Scientist: The target is a GST N-terminal domain-containing protein from Alphaproteobacteria.

Its sequence is: MTETPFAPVLFLKAGCPFCMKVRLFLLEAGQLDGVVLREFAPGTEEETEIRGLLGPVVETVTFPAAELTPGSFTTESDAIVAHFAARAGVEPAALPTYQSYLNGVFKNLGALYRENMDLKKRLPPA

The starting minibinder is: NKLSEDEAERVIEKAIKYLVSKKGITHAKAAKFFYKRGISARVIMYGAVPQVFDRLDAFAIFKRAGIPESEIRKNLNKIYGLLNN

The two are predicted to dock like this:
């Protein structure tokens, strides 16, 4: 029939709430089975390999990262979500599980992280 | 009351979030924009870090923004604890 279609590639770091944001969106939007996942745990050979692969093709290696179209790489979670939302004809605001994560655990994690940073500013260096 | 560093960090945090989420600008480009316009490295870094989470990603972003590595390490050590590089 035709040439093998391009499948987007996602590069996801374990424990990263922004990587989970993208993964959860894709799952709920029915897009997860259409992408290739390159997942890694921090501190592994897989992390080193993926960072080496991305270094020449992105300005800044951060996660999540994605090859959304052939040779075109993106490193911002909101941009990745927007790409797949447009592709799927899905409104992210209409996805209840995704919105529950963003407005619950993800938001609360950010608030606790900010509070931790503020508390640390008041501590002297050791 | 004068604008405190904490208030400046929150203003910068909101501005960077807006640029990234609504204007499609990367965190590195947003940080660079403010750094080139005289906003201190500390204010930029404390404002942006909650949107980045990971120390290695934060280091890469601020290095790309043009902040000197010694300043980056100093602030990230305080934010994430002691880091050996």
């Amino acid at each position: 029939m035709t040439e093998t279609p391009f499948a987007p590639v996602l590069f996801l770091k374990a424990g990263c709430p922004f990587c989970m944001k993208v993964r959860l969106f894709l799952l709920e939007a029915g897009q997860l089975d259409g992408v290739v996942l390159r997942e890694f745990a921090p501190g592994t050979e897989e992390e080193t390999e993926i960072r080496g692969l991305l270094g020449p093709v992105v300005e800044t290696v951060t996660f999540p990262a994605a090859e959304l179209t052939p040779g075109s790489f993106t490193t911002e979670s909101d941009a990745i979500v927007a790409h797949f939302a447009a592709r799927a004809g899905v409104e992210p605001a209409a996805l209840p599980t995704y919105q529950s994560y963003l407005n619950g655990v993800f938001k609360n994690l950010g608030a606790l992280y900010r509070e931790n940073m503020d508390l640390k500013k008041r501590l002297p260096p050791a | 009351n004068k604008l405190s560093e904490d208030e400046a960090e929150r203003v910068i945090e909101k501005a960077i979030k807006y640029l990234v989420s609504k204007k499609g600008i990367t965190h590195a480009k947003a940080a660079k924009f403010f750094y080139k316009r005289g906003i201190s490295a500390r204010v930029i870094m404390y404002g942006a870090v909650p949107q980045v989470f990971d120390r290695l990603d934060a280091f890469a972003i601020f290095k790309r923004a043009g902040i000197p590595e010694s300043e980056i390490r100093k602030n990230l050590n305080k934010i994430y604890g002691l880091l050996n590089n």

Colleague: Every structure and outcome we discuss is computed, and none is measured in an experiment.

Scientist: What does the binder substitution Y46->Q do?

Colleague: Predicted affinity falls. In the starting design, this helix 3 tyrosine lies against the target's M117 and K121 and has a backbone hydrogen bond with its R114. The mutant cannot be placed reliably on the target, so its contacts are unknown, but glutamine probably lacks the broad surface that a ring offers those long side chains.

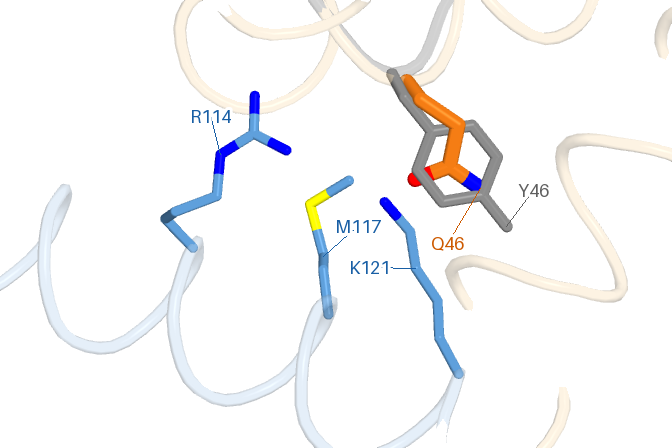
Y46->Q, with the old side chain in gray, the new one in orange, and target residues R114, M117 and K121 in blue. Here and below, any dashes link polar atoms that lie close in one sampled model; only those that persist from model to model count as bonds in the text.

Scientist: And D57->L, in helix 4?

Colleague: The modelled interaction gets weaker, so the starting design remains the running best. The aspartate forms salt bridges with the target's K13 and R51, touches T62 and hydrogen-bonds to the F63 backbone. The mutant's position is uncertain, but a leucine side chain can supply neither the charge nor the hydrogen bond that this polar patch seems to want.

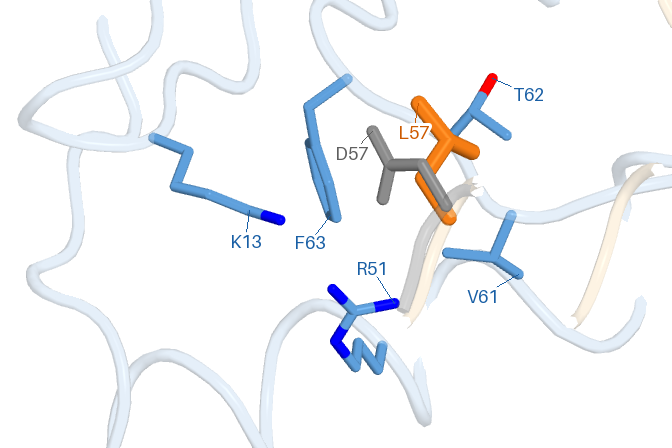
D57->L laid onto the earlier design's pose, with target residues K13, R51, T62 and F63.

Scientist: What about L83->D, near the binder's C-terminus?

Colleague: It is predicted to boost binding greatly, and this mutant becomes the running best. Neither leucine nor aspartate keeps a steady contact with the target from this loop. Elsewhere, the binder's F53 gains packing against the target's Y113, so the effect may be indirect, but the contacts don't explain its size.

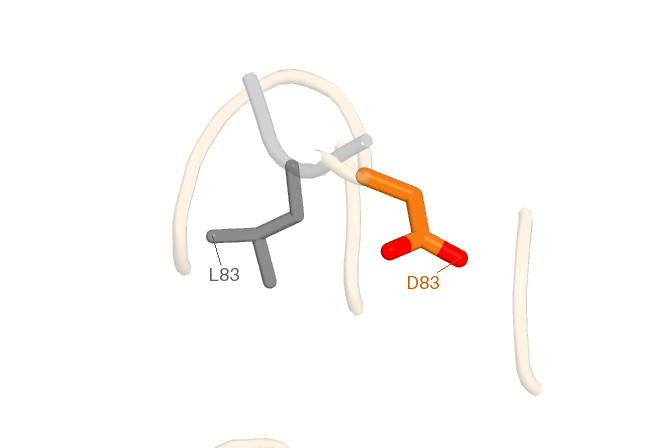
L83->D, with no target residue close enough to be drawn.

Scientist: With D83 carried forward, how does P50->D fare?

Colleague: Predicted affinity drops sharply. The helix 3 proline rests against the target's R114 and M117. Aspartate forms a salt bridge with R114 and touches the target's G110, but loses M117. The binder's K78 also leaves the target's K121, and its Y80 loses a hydrogen bond to the target's Y113. Apparently the new charge pair cannot make up for the lost fit.

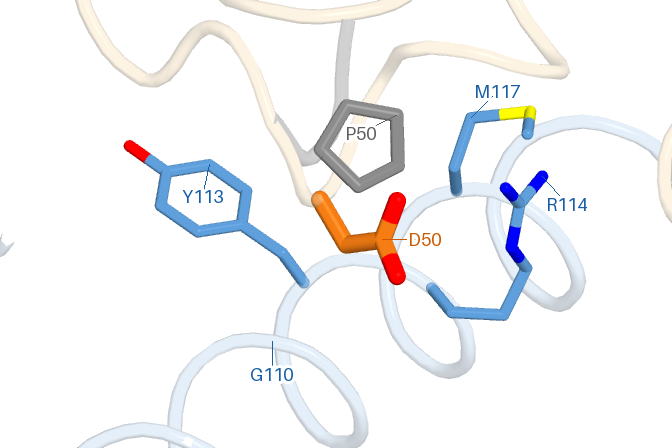
P50->D, with target residues G110, Y113, R114 and M117.

Scientist: What happens with M45->Q, in the same helix?

Colleague: The calculation strongly disfavors it. The methionine has no lasting contact with the target, and the mutant has no dependable bound arrangement, so the contacts offer no explanation. Methionine might support the binder's own fold, but that is a guess.

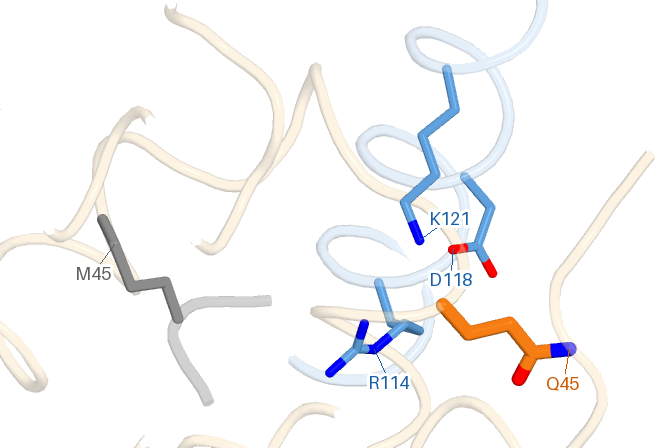
M45->Q laid onto the earlier design's pose, with target residues R114, D118 and K121.

Scientist: Back at the proline, what does P50->S give?

Colleague: A much weaker modelled interaction. Serine touches the target's G110 in place of R114 and M117, and the binder's K78 again comes away from the target's K121. Since a neutral replacement suffers as a charged one does, losing proline's shape and nonpolar ring is the likely common cause.

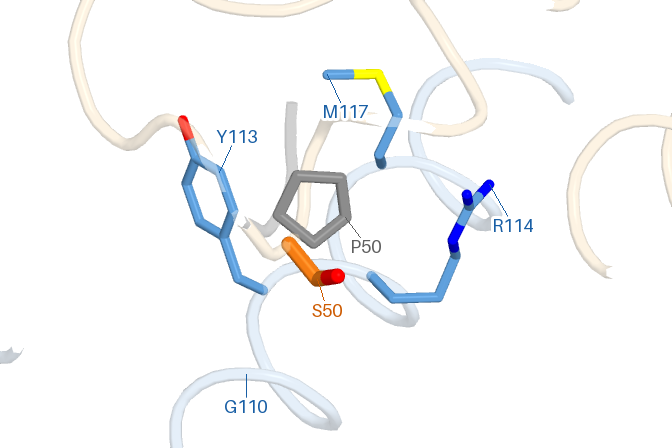
P50->S, with target residues G110, Y113, R114 and M117.

Scientist: And I25->M, in the loop after helix 1?

Colleague: Predicted affinity is essentially unchanged, and the running best keeps isoleucine. Either side chain only grazes the target's E76, so exchanging one nonpolar residue for another here probably alters little.

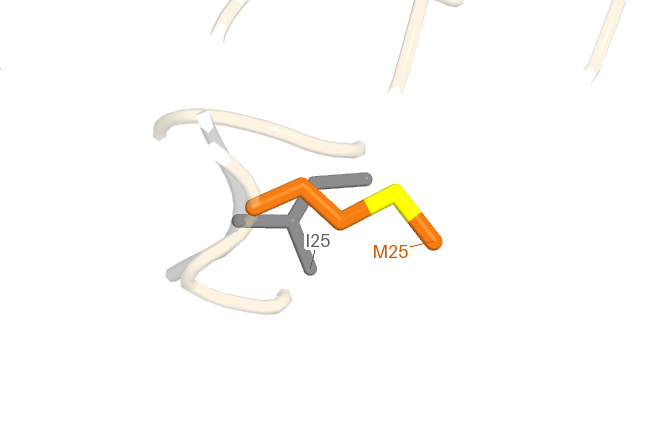
I25->M, with no target residue near enough to be drawn.

Scientist: How does D57->N compare with the running best?

Colleague: It is predicted to diminish binding severely. Asparagine keeps the contact with the target's T62 and the hydrogen bond to its F63 backbone, but the salt bridges to K13 and R51 disappear. The binder's K78 also loses its packing with the target's K121. Asparagine is nearly the same shape as aspartate, so this and the leucine mutant both suggest that the negative charge matters.

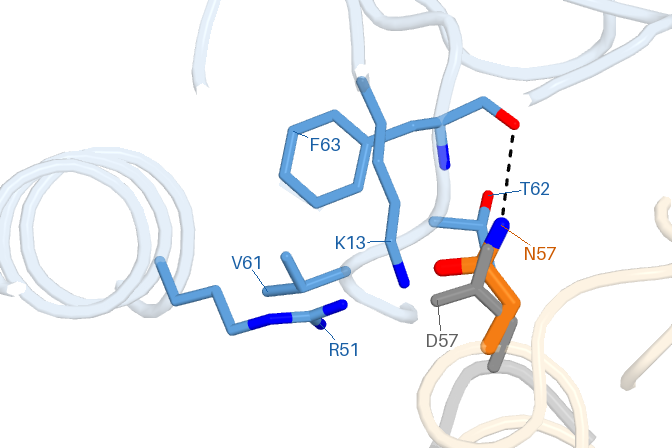
D57->N, with target residues K13, R51, T62 and F63.

Scientist: What about V52->L, at the end of helix 3?

Colleague: That is expected to hurt. Both residues only brush the target's F18, but the neighboring binder residue F53 loses its packing with the target's Y113 and picks up G15 and C16. The binder's T26 also gains a hydrogen bond to the target's E59. The larger leucine may push F53 away from a more useful position.

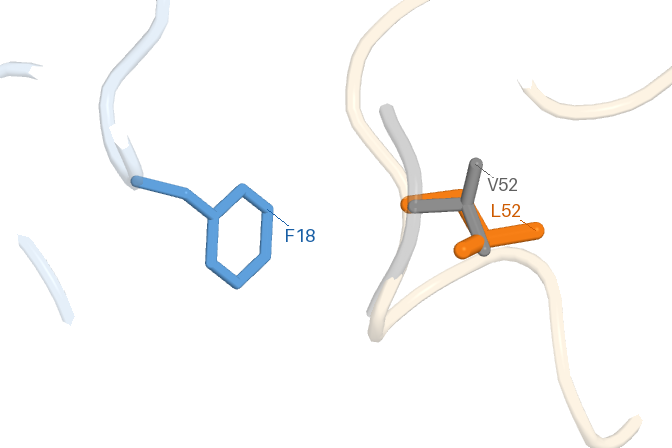
V52->L, with target residue F18.

Scientist: What comes of H27->L, in helix 2?

Colleague: Predicted affinity falls steeply. The histidine sits against the target's E76 and hydrogen-bonds to it through both backbone and side chain. No trustworthy placement emerges for the mutant. Leucine's side chain cannot hydrogen-bond, which plausibly makes it a poor partner for that carboxylate.

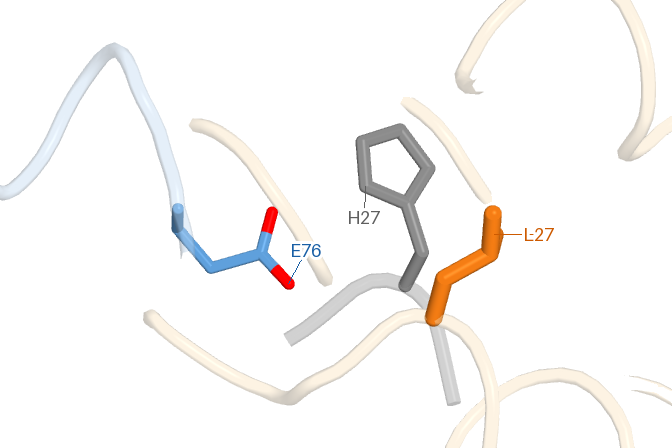
H27->L, with target residue E76.

Scientist: And F53->M, in the loop after helix 3?

Colleague: The modelled interaction gets much stronger, making this the running best, with M53 alongside D83. Phenylalanine contacts the target's P17, F18, L109 and Y113. Methionine keeps all but P17, and the binder's K78 gains a hydrogen bond to the backbone of the target's K120. A flexible nonpolar chain may settle into this hydrophobic patch more easily than a rigid ring.

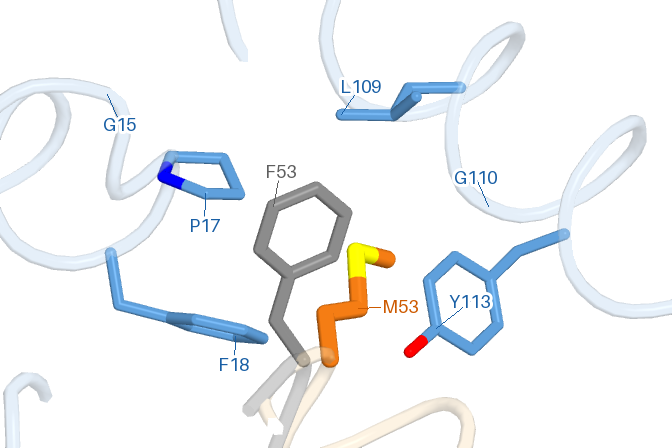
F53->M, with target residues P17, F18, L109 and Y113.

Scientist: What does P50->S do now that M53 is present?

Colleague: Predicted affinity falls again, though less steeply than before. Serine once more trades the target's R114 and M117 for G110. The preference for proline therefore holds with either residue at binder position 53.

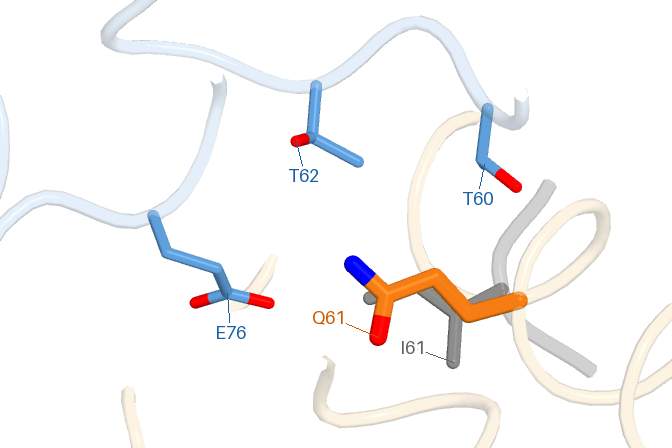
I61->Q, with target residues T60, T62 and E76.

Scientist: And taking the mutants in their order, what does I61->Q do, which comes just before that serine substitution?

Colleague: It is strongly disfavored by the calculation. The helix 4 isoleucine leans on the target's T62, and the mutant's placement is unresolved. A branched nonpolar side chain probably covers that threonine better than polar glutamine does. The running best keeps I61, and after P50->S it keeps P50 as well.

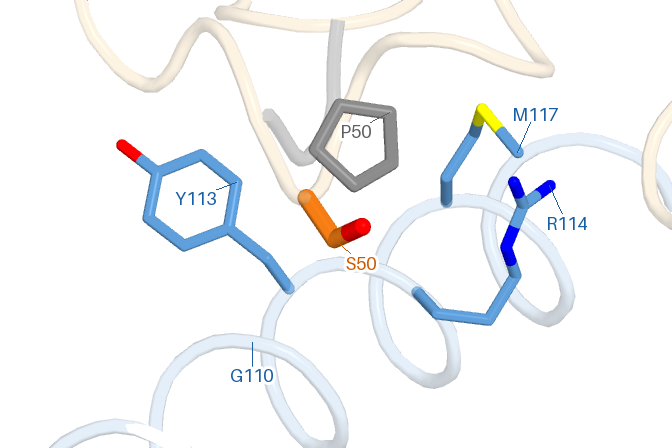
P50->S in the M53 design, with target residues G110, Y113, R114 and M117.

Scientist: What is the effect of Y46->R?

Colleague: It is expected to hurt a great deal. Arginine preserves the backbone hydrogen bond with the target's R114 and the packing against M117 and K121, but it brings a positive charge close to K121. The binder's K78 also loses its hydrogen bond to the target's K120 backbone. Repulsion probably contributes, and since neutral glutamine is disfavored too, the aromatic ring itself seems useful.

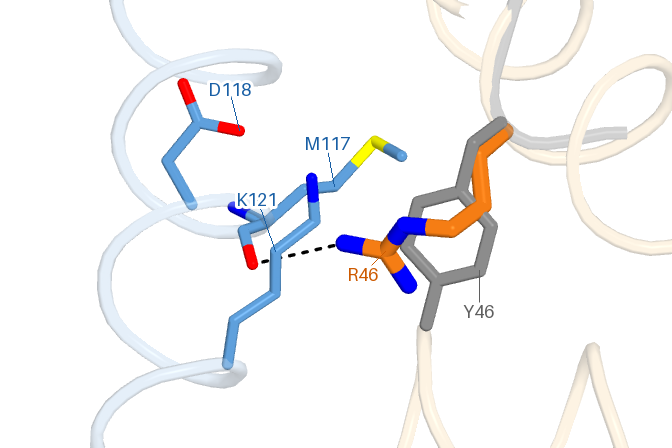
Y46->R, with target residues M117, D118 and K121.

Scientist: And V49->A, a turn further along?

Colleague: Predicted binding stays about level, so valine remains. Alanine still reaches the target's M117, which may be all this position needs. The binder's R42 comes near the like-charged target K121, and its K78 loses the hydrogen bond to the target's K120, without an evident net cost.

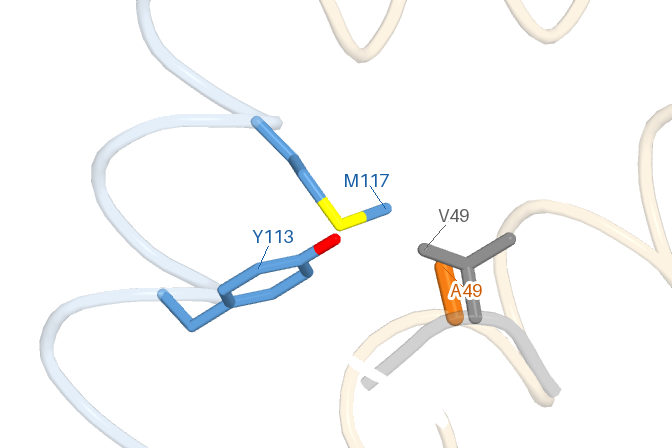
V49->A, with target residues Y113 and M117.

Scientist: How about V20->Y, in helix 1?

Colleague: The modelled interaction gets far weaker. Valine scarcely reaches the target's E76, whereas tyrosine presses against it and forms a hydrogen bond. The binder's M53 and Y80 gain contacts too. However, its S21 loses a hydrogen bond to the target's D78, while its T26 loses packing and its H27 a backbone hydrogen bond with E76. The bulky ring seems to displace a polar network worth more than the additions.

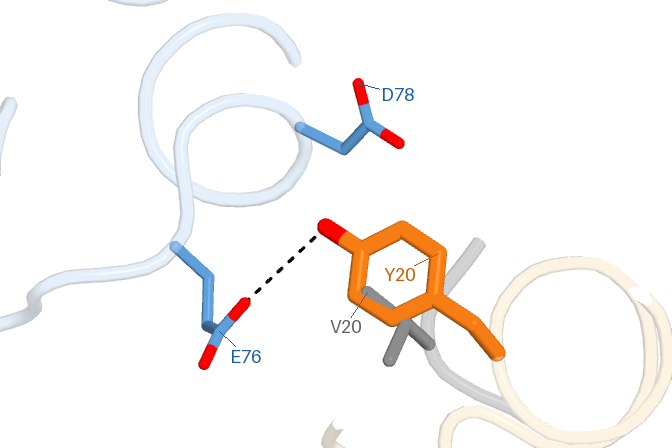
V20->Y, with target residues E76 and D78.

Scientist: Which design is best overall?

Colleague: The one carrying L83->D and F53->M. Its predicted affinity is far above that of the starting design, and its interface is modelled with confidence.

Its sequence is: NKLSEDEAERVIEKAIKYLVSKKGITHAKAAKFFYKRGISARVIMYGAVPQVMDRLDAFAIFKRAGIPESEIRKNLNKIYGLDNN

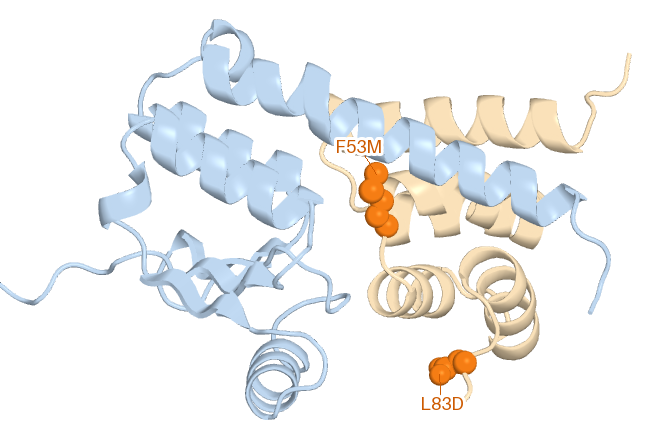
The final complex, with the target in pale blue, the binder in pale orange, and the side chains from L83->D and F53->M as orange spheres.

Scientist: So what does this target want from a binder?

Colleague: The predictions favor a nonpolar center with matched polar contacts around it. At binder position 53, they prefer flexible methionine against the target's F18, L109 and Y113. The binder's aromatic Y46 and compact P50 cover the target helix bearing R114, M117 and K121, and its nonpolar I61 covers the target's T62. Binder position 57 needs a negative charge facing the target's K13, and position 27 a hydrogen-bonding side chain for the target's E76. Away from the interface, the binder does better with aspartate than leucine at 83, and with methionine than glutamine at 45, for reasons the contacts leave open. Its positions 25 and 49 tolerate the modest nonpolar changes tried.

The predictions disfavor neutralizing the binder's D57, making its positions 50 or 61 polar, placing arginine at 46 beside the target's K121, and adding bulk at binder positions 20 or 52, where new contacts come at the expense of existing ones.